# Recognizing the exposed strands of fluffing protein

The binder covers a surface of Enterobacteriaceae fluffing protein made of β-strands and their connecting loops. This surface offers backbone groups for hydrogen bonding, a patch of aliphatic side chains, and several charged residues. The binder is a 64-residue miniprotein, examined here through a ranked series of variants.

Target sequence: MGSDAKNLMSDGNVQIVKTGEVIGATQLTEGELIVEAGARAENTVVTGAGWLKVATGGIAKCTQYGNNGTLSVSDGAIATDIVQSEGGAISLSTLATVNGRHPEGEFSVDQGYACGLLLENGGNLRVLEGHRAEKNYSRSRGWPVGQWDNLSGRGR

Starting binder: MKKAIAEFYDIKTDKRKVLTVPRFPSDEDSDGGNSSLLISRYREELLDAGIDVDSVYWEIEYED

The binder's fourth strand pairs with the target backbone at Ala133, Asn136 and Ser138. Binder Gly33 and Ser35 form a second set of backbone hydrogen bonds, with target Val127 and Leu125 respectively.

All structures, and all gains, losses and neutral effects, are computational estimates rather than measurements. Every substitution is in the binder, and each variant is compared with the parent sequence, meaning the best design up to that point.

## The fourth strand and its adjoining loop

The Asp54→Glu/Tyr57→Ile/Tyr62→Ser variant is predicted to lose affinity for the target. In the parent, loop residue Asp54 hydrogen-bonds to target Ser140, Tyr57 lies against target Lys135 and Tyr137, and Tyr62 covers target Leu128, Glu129 and Gly130. The variant cannot be placed reliably, so its contacts are unknown. Removing two aromatic rings from the strand is a plausible cost, but no single substitution can be blamed.

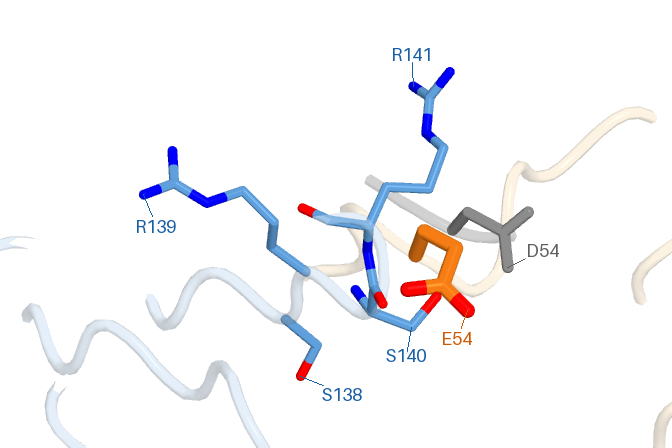
Asp54→Glu overlaid on the parent's pose near target Ser138 to Arg141, with the old side chain gray, the new one orange and target residues blue. Here and below, any dashes link polar atoms that lie close in one sampled model; the text counts only contacts that most of the models share.

For Trp58→Val, the takeaway is that predicted binding deteriorates sharply. From the middle of the strand, the tryptophan reaches target Leu119, Leu125, Val127, Ala133 and Asn136 and hydrogen-bonds to target Ser138. No dependable bound structure emerges with valine, which is probably too small to cover this largely nonpolar patch.

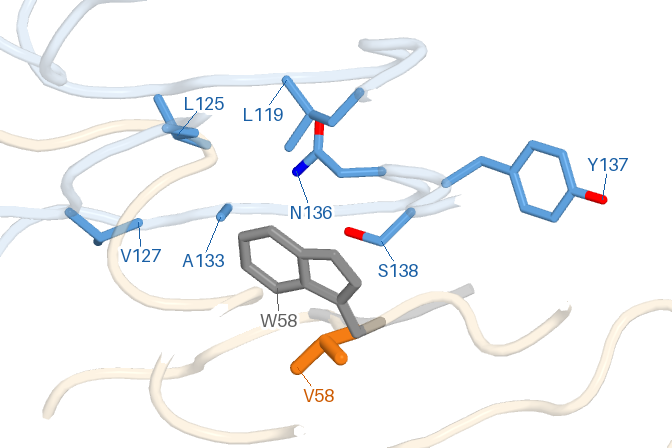
Trp58→Val overlaid on the parent's pose, with target Leu119, Leu125, Val127 and Asn136.

For this binder, Asp54→Glu alone is roughly neutral in the prediction, and the parent is retained. Glutamate keeps the backbone pairing with target Ser140 but loses the additional hydrogen bond to it. Target Arg141 also loses its contact with this position and its salt bridge to binder Asp52. These interactions appear dispensable, which suggests that the tyrosine substitutions contribute to the earlier triple variant's decline.

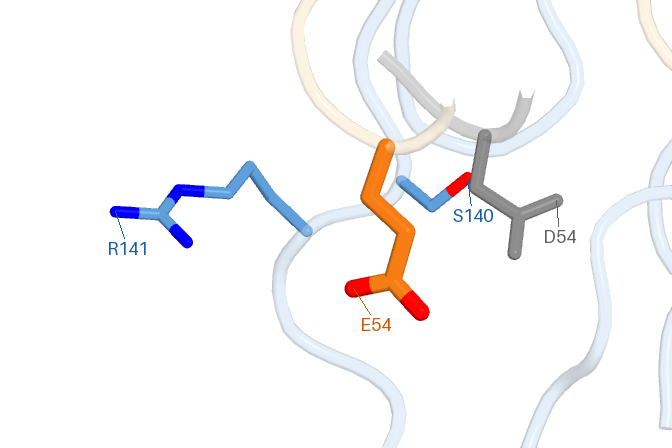
Asp54→Glu beside target Ser140 and Arg141.

Consider Ser55→Asn/Trp58→Val/Glu59→Asp. Relative to the parent sequence, computed affinity is greatly lowered. In the parent, Ser55 hydrogen-bonds to target Tyr137, Trp58 covers the nonpolar patch, and Glu59 rests against target Glu134. The variant's binding geometry is uncertain. Valine at position 58 is damaging enough by itself to account for the result, leaving the other substitutions unjudged.

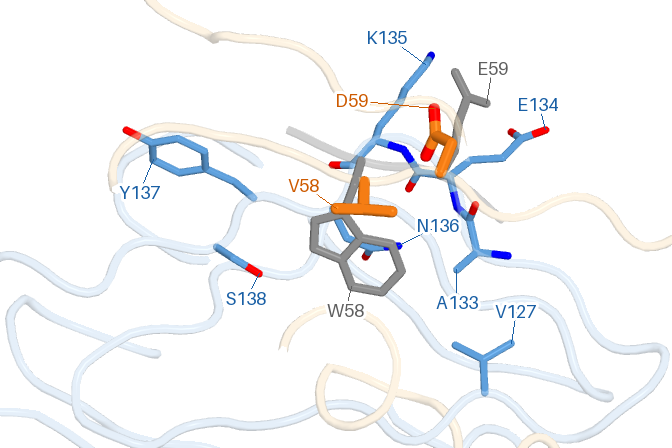
Trp58→Val and Glu59→Asp overlaid on the parent's pose, with target Val127 and Ala133 to Ser138.

What Glu59→Asp does on its own is boost predicted binding. Glutamate holds a negative charge close to target Glu134. The shorter aspartate still touches that residue but avoids the close approach of like charges, and it hydrogen-bonds to the backbone of target Lys135. Binder Trp58 gains a backbone bond to the same lysine. Reduced repulsion and better strand pairing apparently outweigh the loss of contacts with target Arg141, and Asp59 is carried forward.

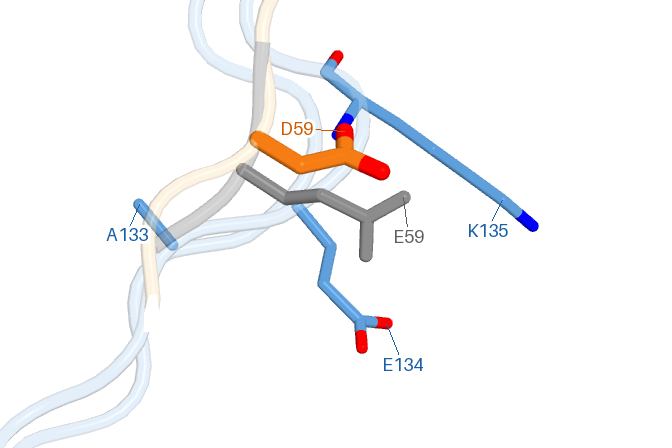
Glu59→Asp beside target Ala133, Glu134 and Lys135.

The Lys12→His/Asp52→Phe/Tyr57→Arg variant is expected to lose much of its affinity. Of the two loop residues, Lys12 only grazes target Leu151 and Asp52 now has no persistent partner, whereas Tyr57 lies against target Tyr137. Losing that aromatic contact may matter, but without a trustworthy model of the variant complex the cause remains open.

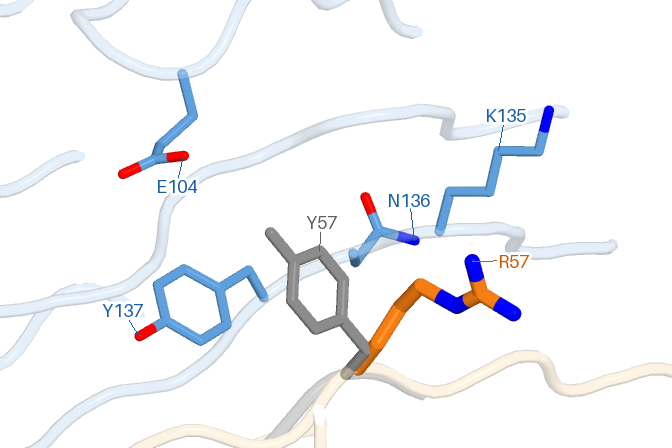
Tyr57→Arg overlaid on the parent's pose, with target Glu104, Lys135, Asn136 and Tyr137.

The takeaway for Tyr57→Glu is that modelled binding deteriorates. Glutamate still meets target Tyr137 and also touches target Lys135, though without forming a salt bridge. Meanwhile, binder Ser55 loses its packing against target Tyr137, and binder Trp58 no longer reaches target Leu119. The tyrosine ring may therefore help to seat the surrounding strand.

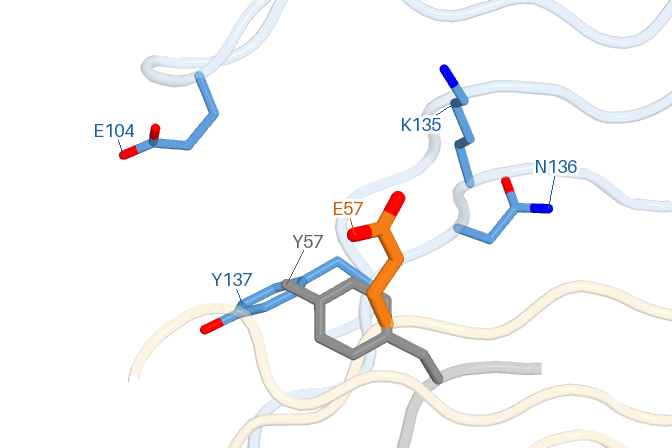
Tyr57→Glu with target Glu104, Lys135, Asn136 and Tyr137.

## The nonpolar patch and its polar border

For this binder, Gly33→Val is predicted to help binding, and it enters the parent sequence. Both residues, in the third strand, make the same backbone hydrogen bond with target Val127, so the contacts do not explain the gain. Valine favors an extended backbone and may steady a strand that glycine leaves flexible.

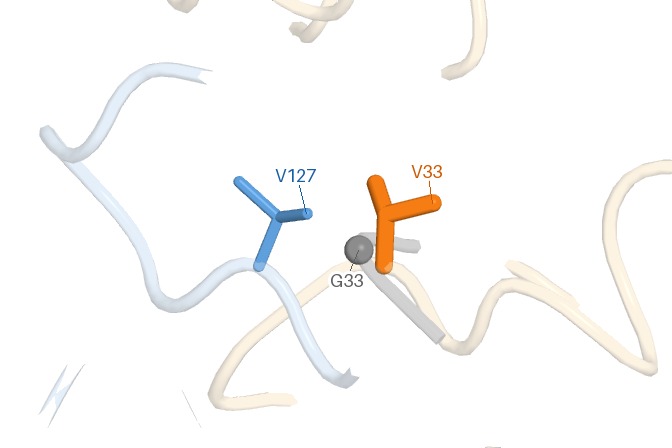
Gly33→Val opposite target Val127.

Consider Met1→Arg/Leu47→Glu/Trp58→Ile. Predicted affinity is raised, and all three substitutions are carried forward. Position 1 only brushes target Glu129 before and after, while helical position 47 has no lasting target contact. Ile58 keeps the backbone bond to target Asn136 but gives up tryptophan's packing and its other hydrogen bonds.

Elsewhere, binder Arg23 gains a salt bridge to target Glu129, and binder Asn34 and Ser35 gain hydrogen bonds to target Asn124, although some packing against target Leu125 and Gly130 is lost. The binder seems to settle into a more polar fit. No substitution can take sole credit, but tryptophan is evidently replaceable in this setting.

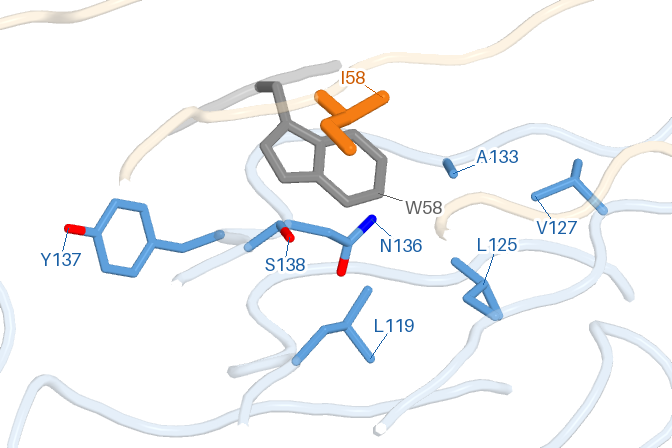
Trp58→Ile facing target Leu119, Leu125, Val127, Ala133 and Asn136.

What Asp31→Tyr does is reduce computed binding. This loop aspartate forms a salt bridge with target Arg126 and touches target Leu128. Tyrosine does neither, keeping only the backbone bond to target Glu129. Binder Arg23 also loses its salt bridge, and renewed contact between binder Tyr62 and target Gly130 does not appear to compensate. Charge complementarity seems more useful here than a large ring.

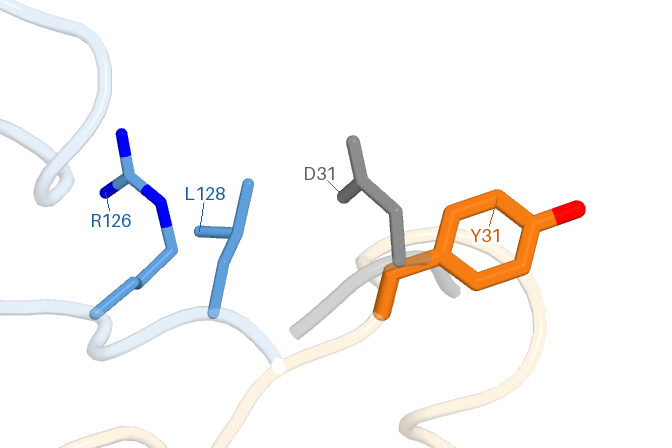
Asp31→Tyr beside target Arg126 and Leu128.

The Ser35→Phe variant is predicted to keep about the affinity of the parent sequence, which stays unchanged. Serine, in the binder's helix, hydrogen-bonds to target Asn124 and Leu125. Phenylalanine retains only the backbone pairing with the latter, but spreads over target Leu119, Leu125, Val127 and Asn136. Nonpolar contact apparently repays the lost hydrogen bonds with no clear surplus.

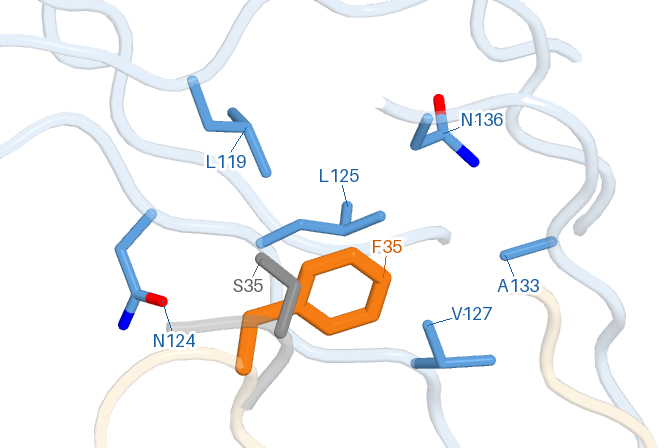
Ser35→Phe among target Leu119, Asn124, Leu125, Val127 and Asn136.

## Side chains along the paired strands

For Lys12→Glu/Val56→Leu/Asp59→His, the takeaway is that predicted binding deteriorates. Position 12 has no stable target contact in either form, and Leu56 preserves the backbone bond to target Ser138. Histidine still touches target Glu134 but lacks aspartate's hydrogen bond to the backbone of target Lys135. Binder Asp31 also loses its backbone bond to target Glu129. These losses could explain the decline, although the substitutions' effects cannot be separated.

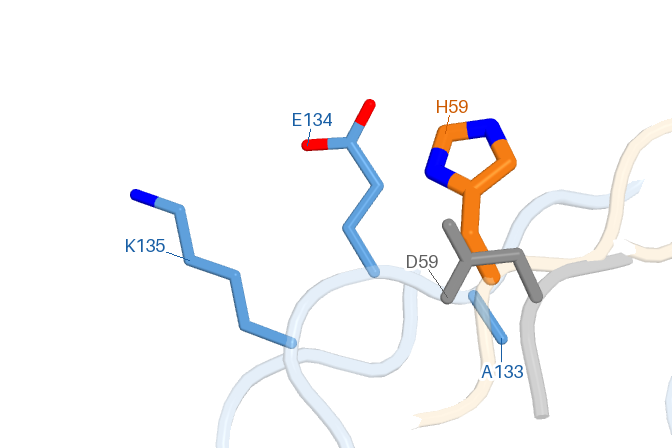
Asp59→His beside target Ala133, Glu134 and Lys135.

For this binder, Val56→Ile hinders binding in the model. The backbone bond to target Ser138 persists, and no change in contacts accounts for the result. The added methylene group may simply be harder to accommodate on this part of the strand.

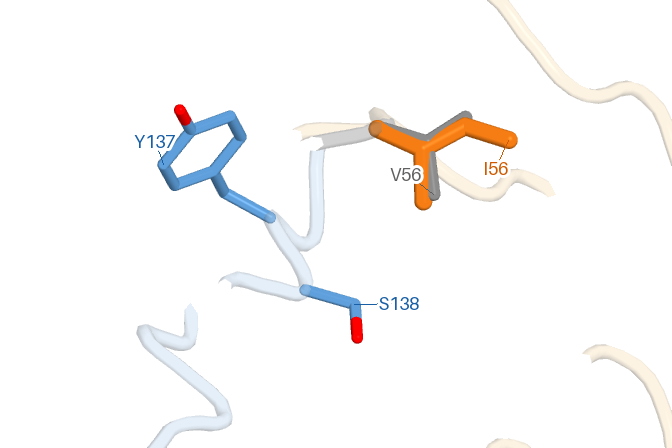
Val56→Ile near target Tyr137 and Ser138.

Consider Val33→Ile. Relative to the parent sequence, expected affinity is lowered. Pairing with target Val127 survives, but target Glu129 exchanges its salt bridge with binder Arg23 for one with binder Arg1. Binder Ser35 loses its backbone bond to target Asn124 while gaining contact with target Leu125. Since both valine and isoleucine favor strands, the likely difference is size, with the larger residue nudging the binder into a poorer fit.

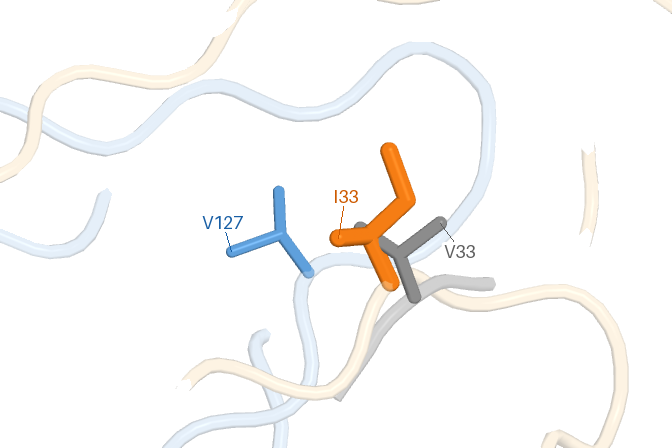
Val33→Ile opposite target Val127.

What Ile58→Asn does is weaken predicted binding. The backbone bond to target Asn136 remains, but binder Ser35 loses its hydrogen bonds to target Asn124, and binder Asn34 parts from target Arg126. Binder Ser36 gains a bond to the backbone of target Gly123. A polar amide probably suits the nearby aliphatic patch poorly. Together with the valine result, obtained in an earlier parent, this suggests that position 58 needs both hydrophobicity and sufficient bulk.

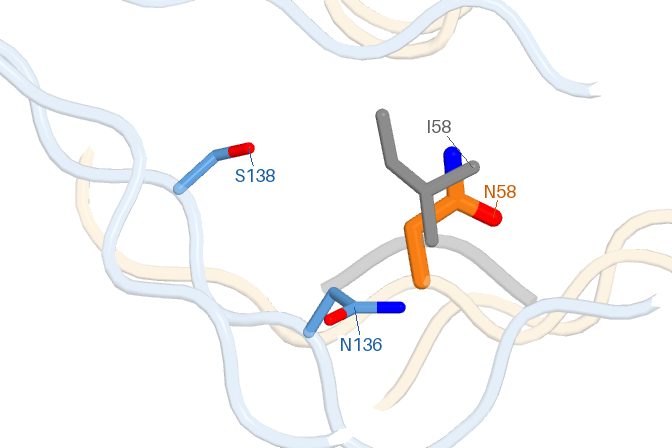
Ile58→Asn with target Asn136 and Ser138.

The Lys12→Asp/Ser40→Asn/Ser55→Asp variant is predicted to suffer a large loss of affinity. Neither loop residue Lys12 nor helical Ser40 consistently touches the target in the parent, whereas Ser55 hydrogen-bonds to target Tyr137. The variant has no reliable bound arrangement. Disruption of that hydrogen bond is one possible cause, and an effect on the binder's own fold is another.

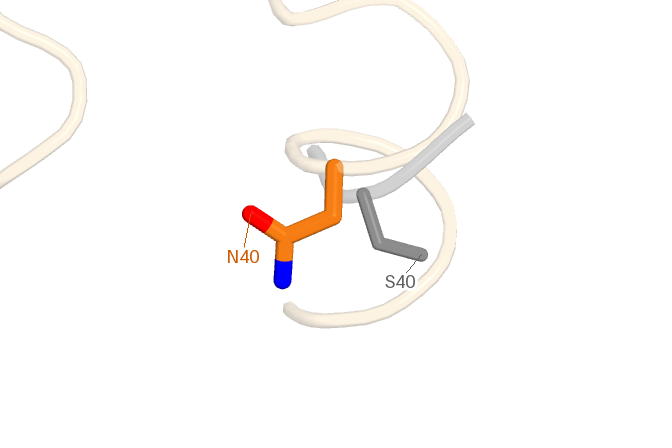
Ser40→Asn overlaid on the parent's pose, with no target residue near enough to be drawn.

## The interface as a whole

The best design of the series carries Met1→Arg/Gly33→Val/Leu47→Glu/Trp58→Ile/Glu59→Asp. It is predicted to bind far better than the starting sequence, and its interface is modelled with confidence.

Final binder: RKKAIAEFYDIKTDKRKVLTVPRFPSDEDSDGVNSSLLISRYREELEDAGIDVDSVYIDIEYED

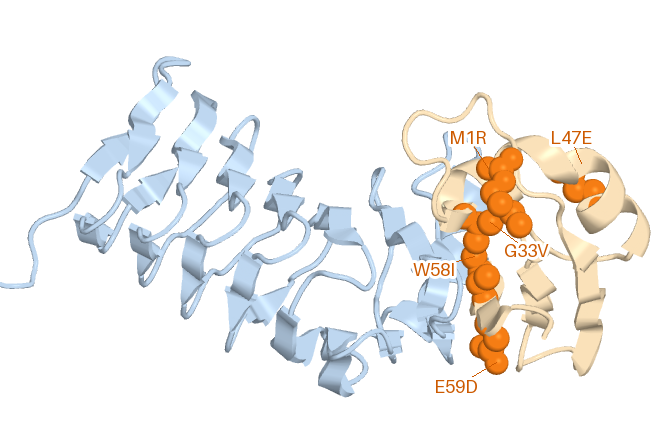
The final complex, with the target pale blue, the binder pale orange and side chains that differ from the start shown as orange spheres.

The predictions favor a binder that pairs with the target backbone along two stretches. Binder positions 31, 33 and 35 meet target Glu129, Val127 and Leu125, while positions 54, 56, 58 and 60 meet target Ser140, Ser138, Asn136 and Ala133. Valine is preferred at 33 and 56. Position 58 suits a substantial hydrophobic residue, either tryptophan or, in the final sequence context, isoleucine.

Around this framework, the models favor binder Asp31 opposite target Arg126, the short Asp59 beside target Glu134 and Lys135, and Tyr57 against target Tyr137. Binder Ser55 and Tyr62 seem worth keeping, although that evidence comes only from combined substitutions. Position 35 accepts serine or phenylalanine, and position 54 accepts either acidic residue.

The predictions argue against glycine or isoleucine at 33, extra bulk at 56, valine or asparagine at 58, glutamate at 57 or 59, and exchanging the charge at 31 for an aromatic ring.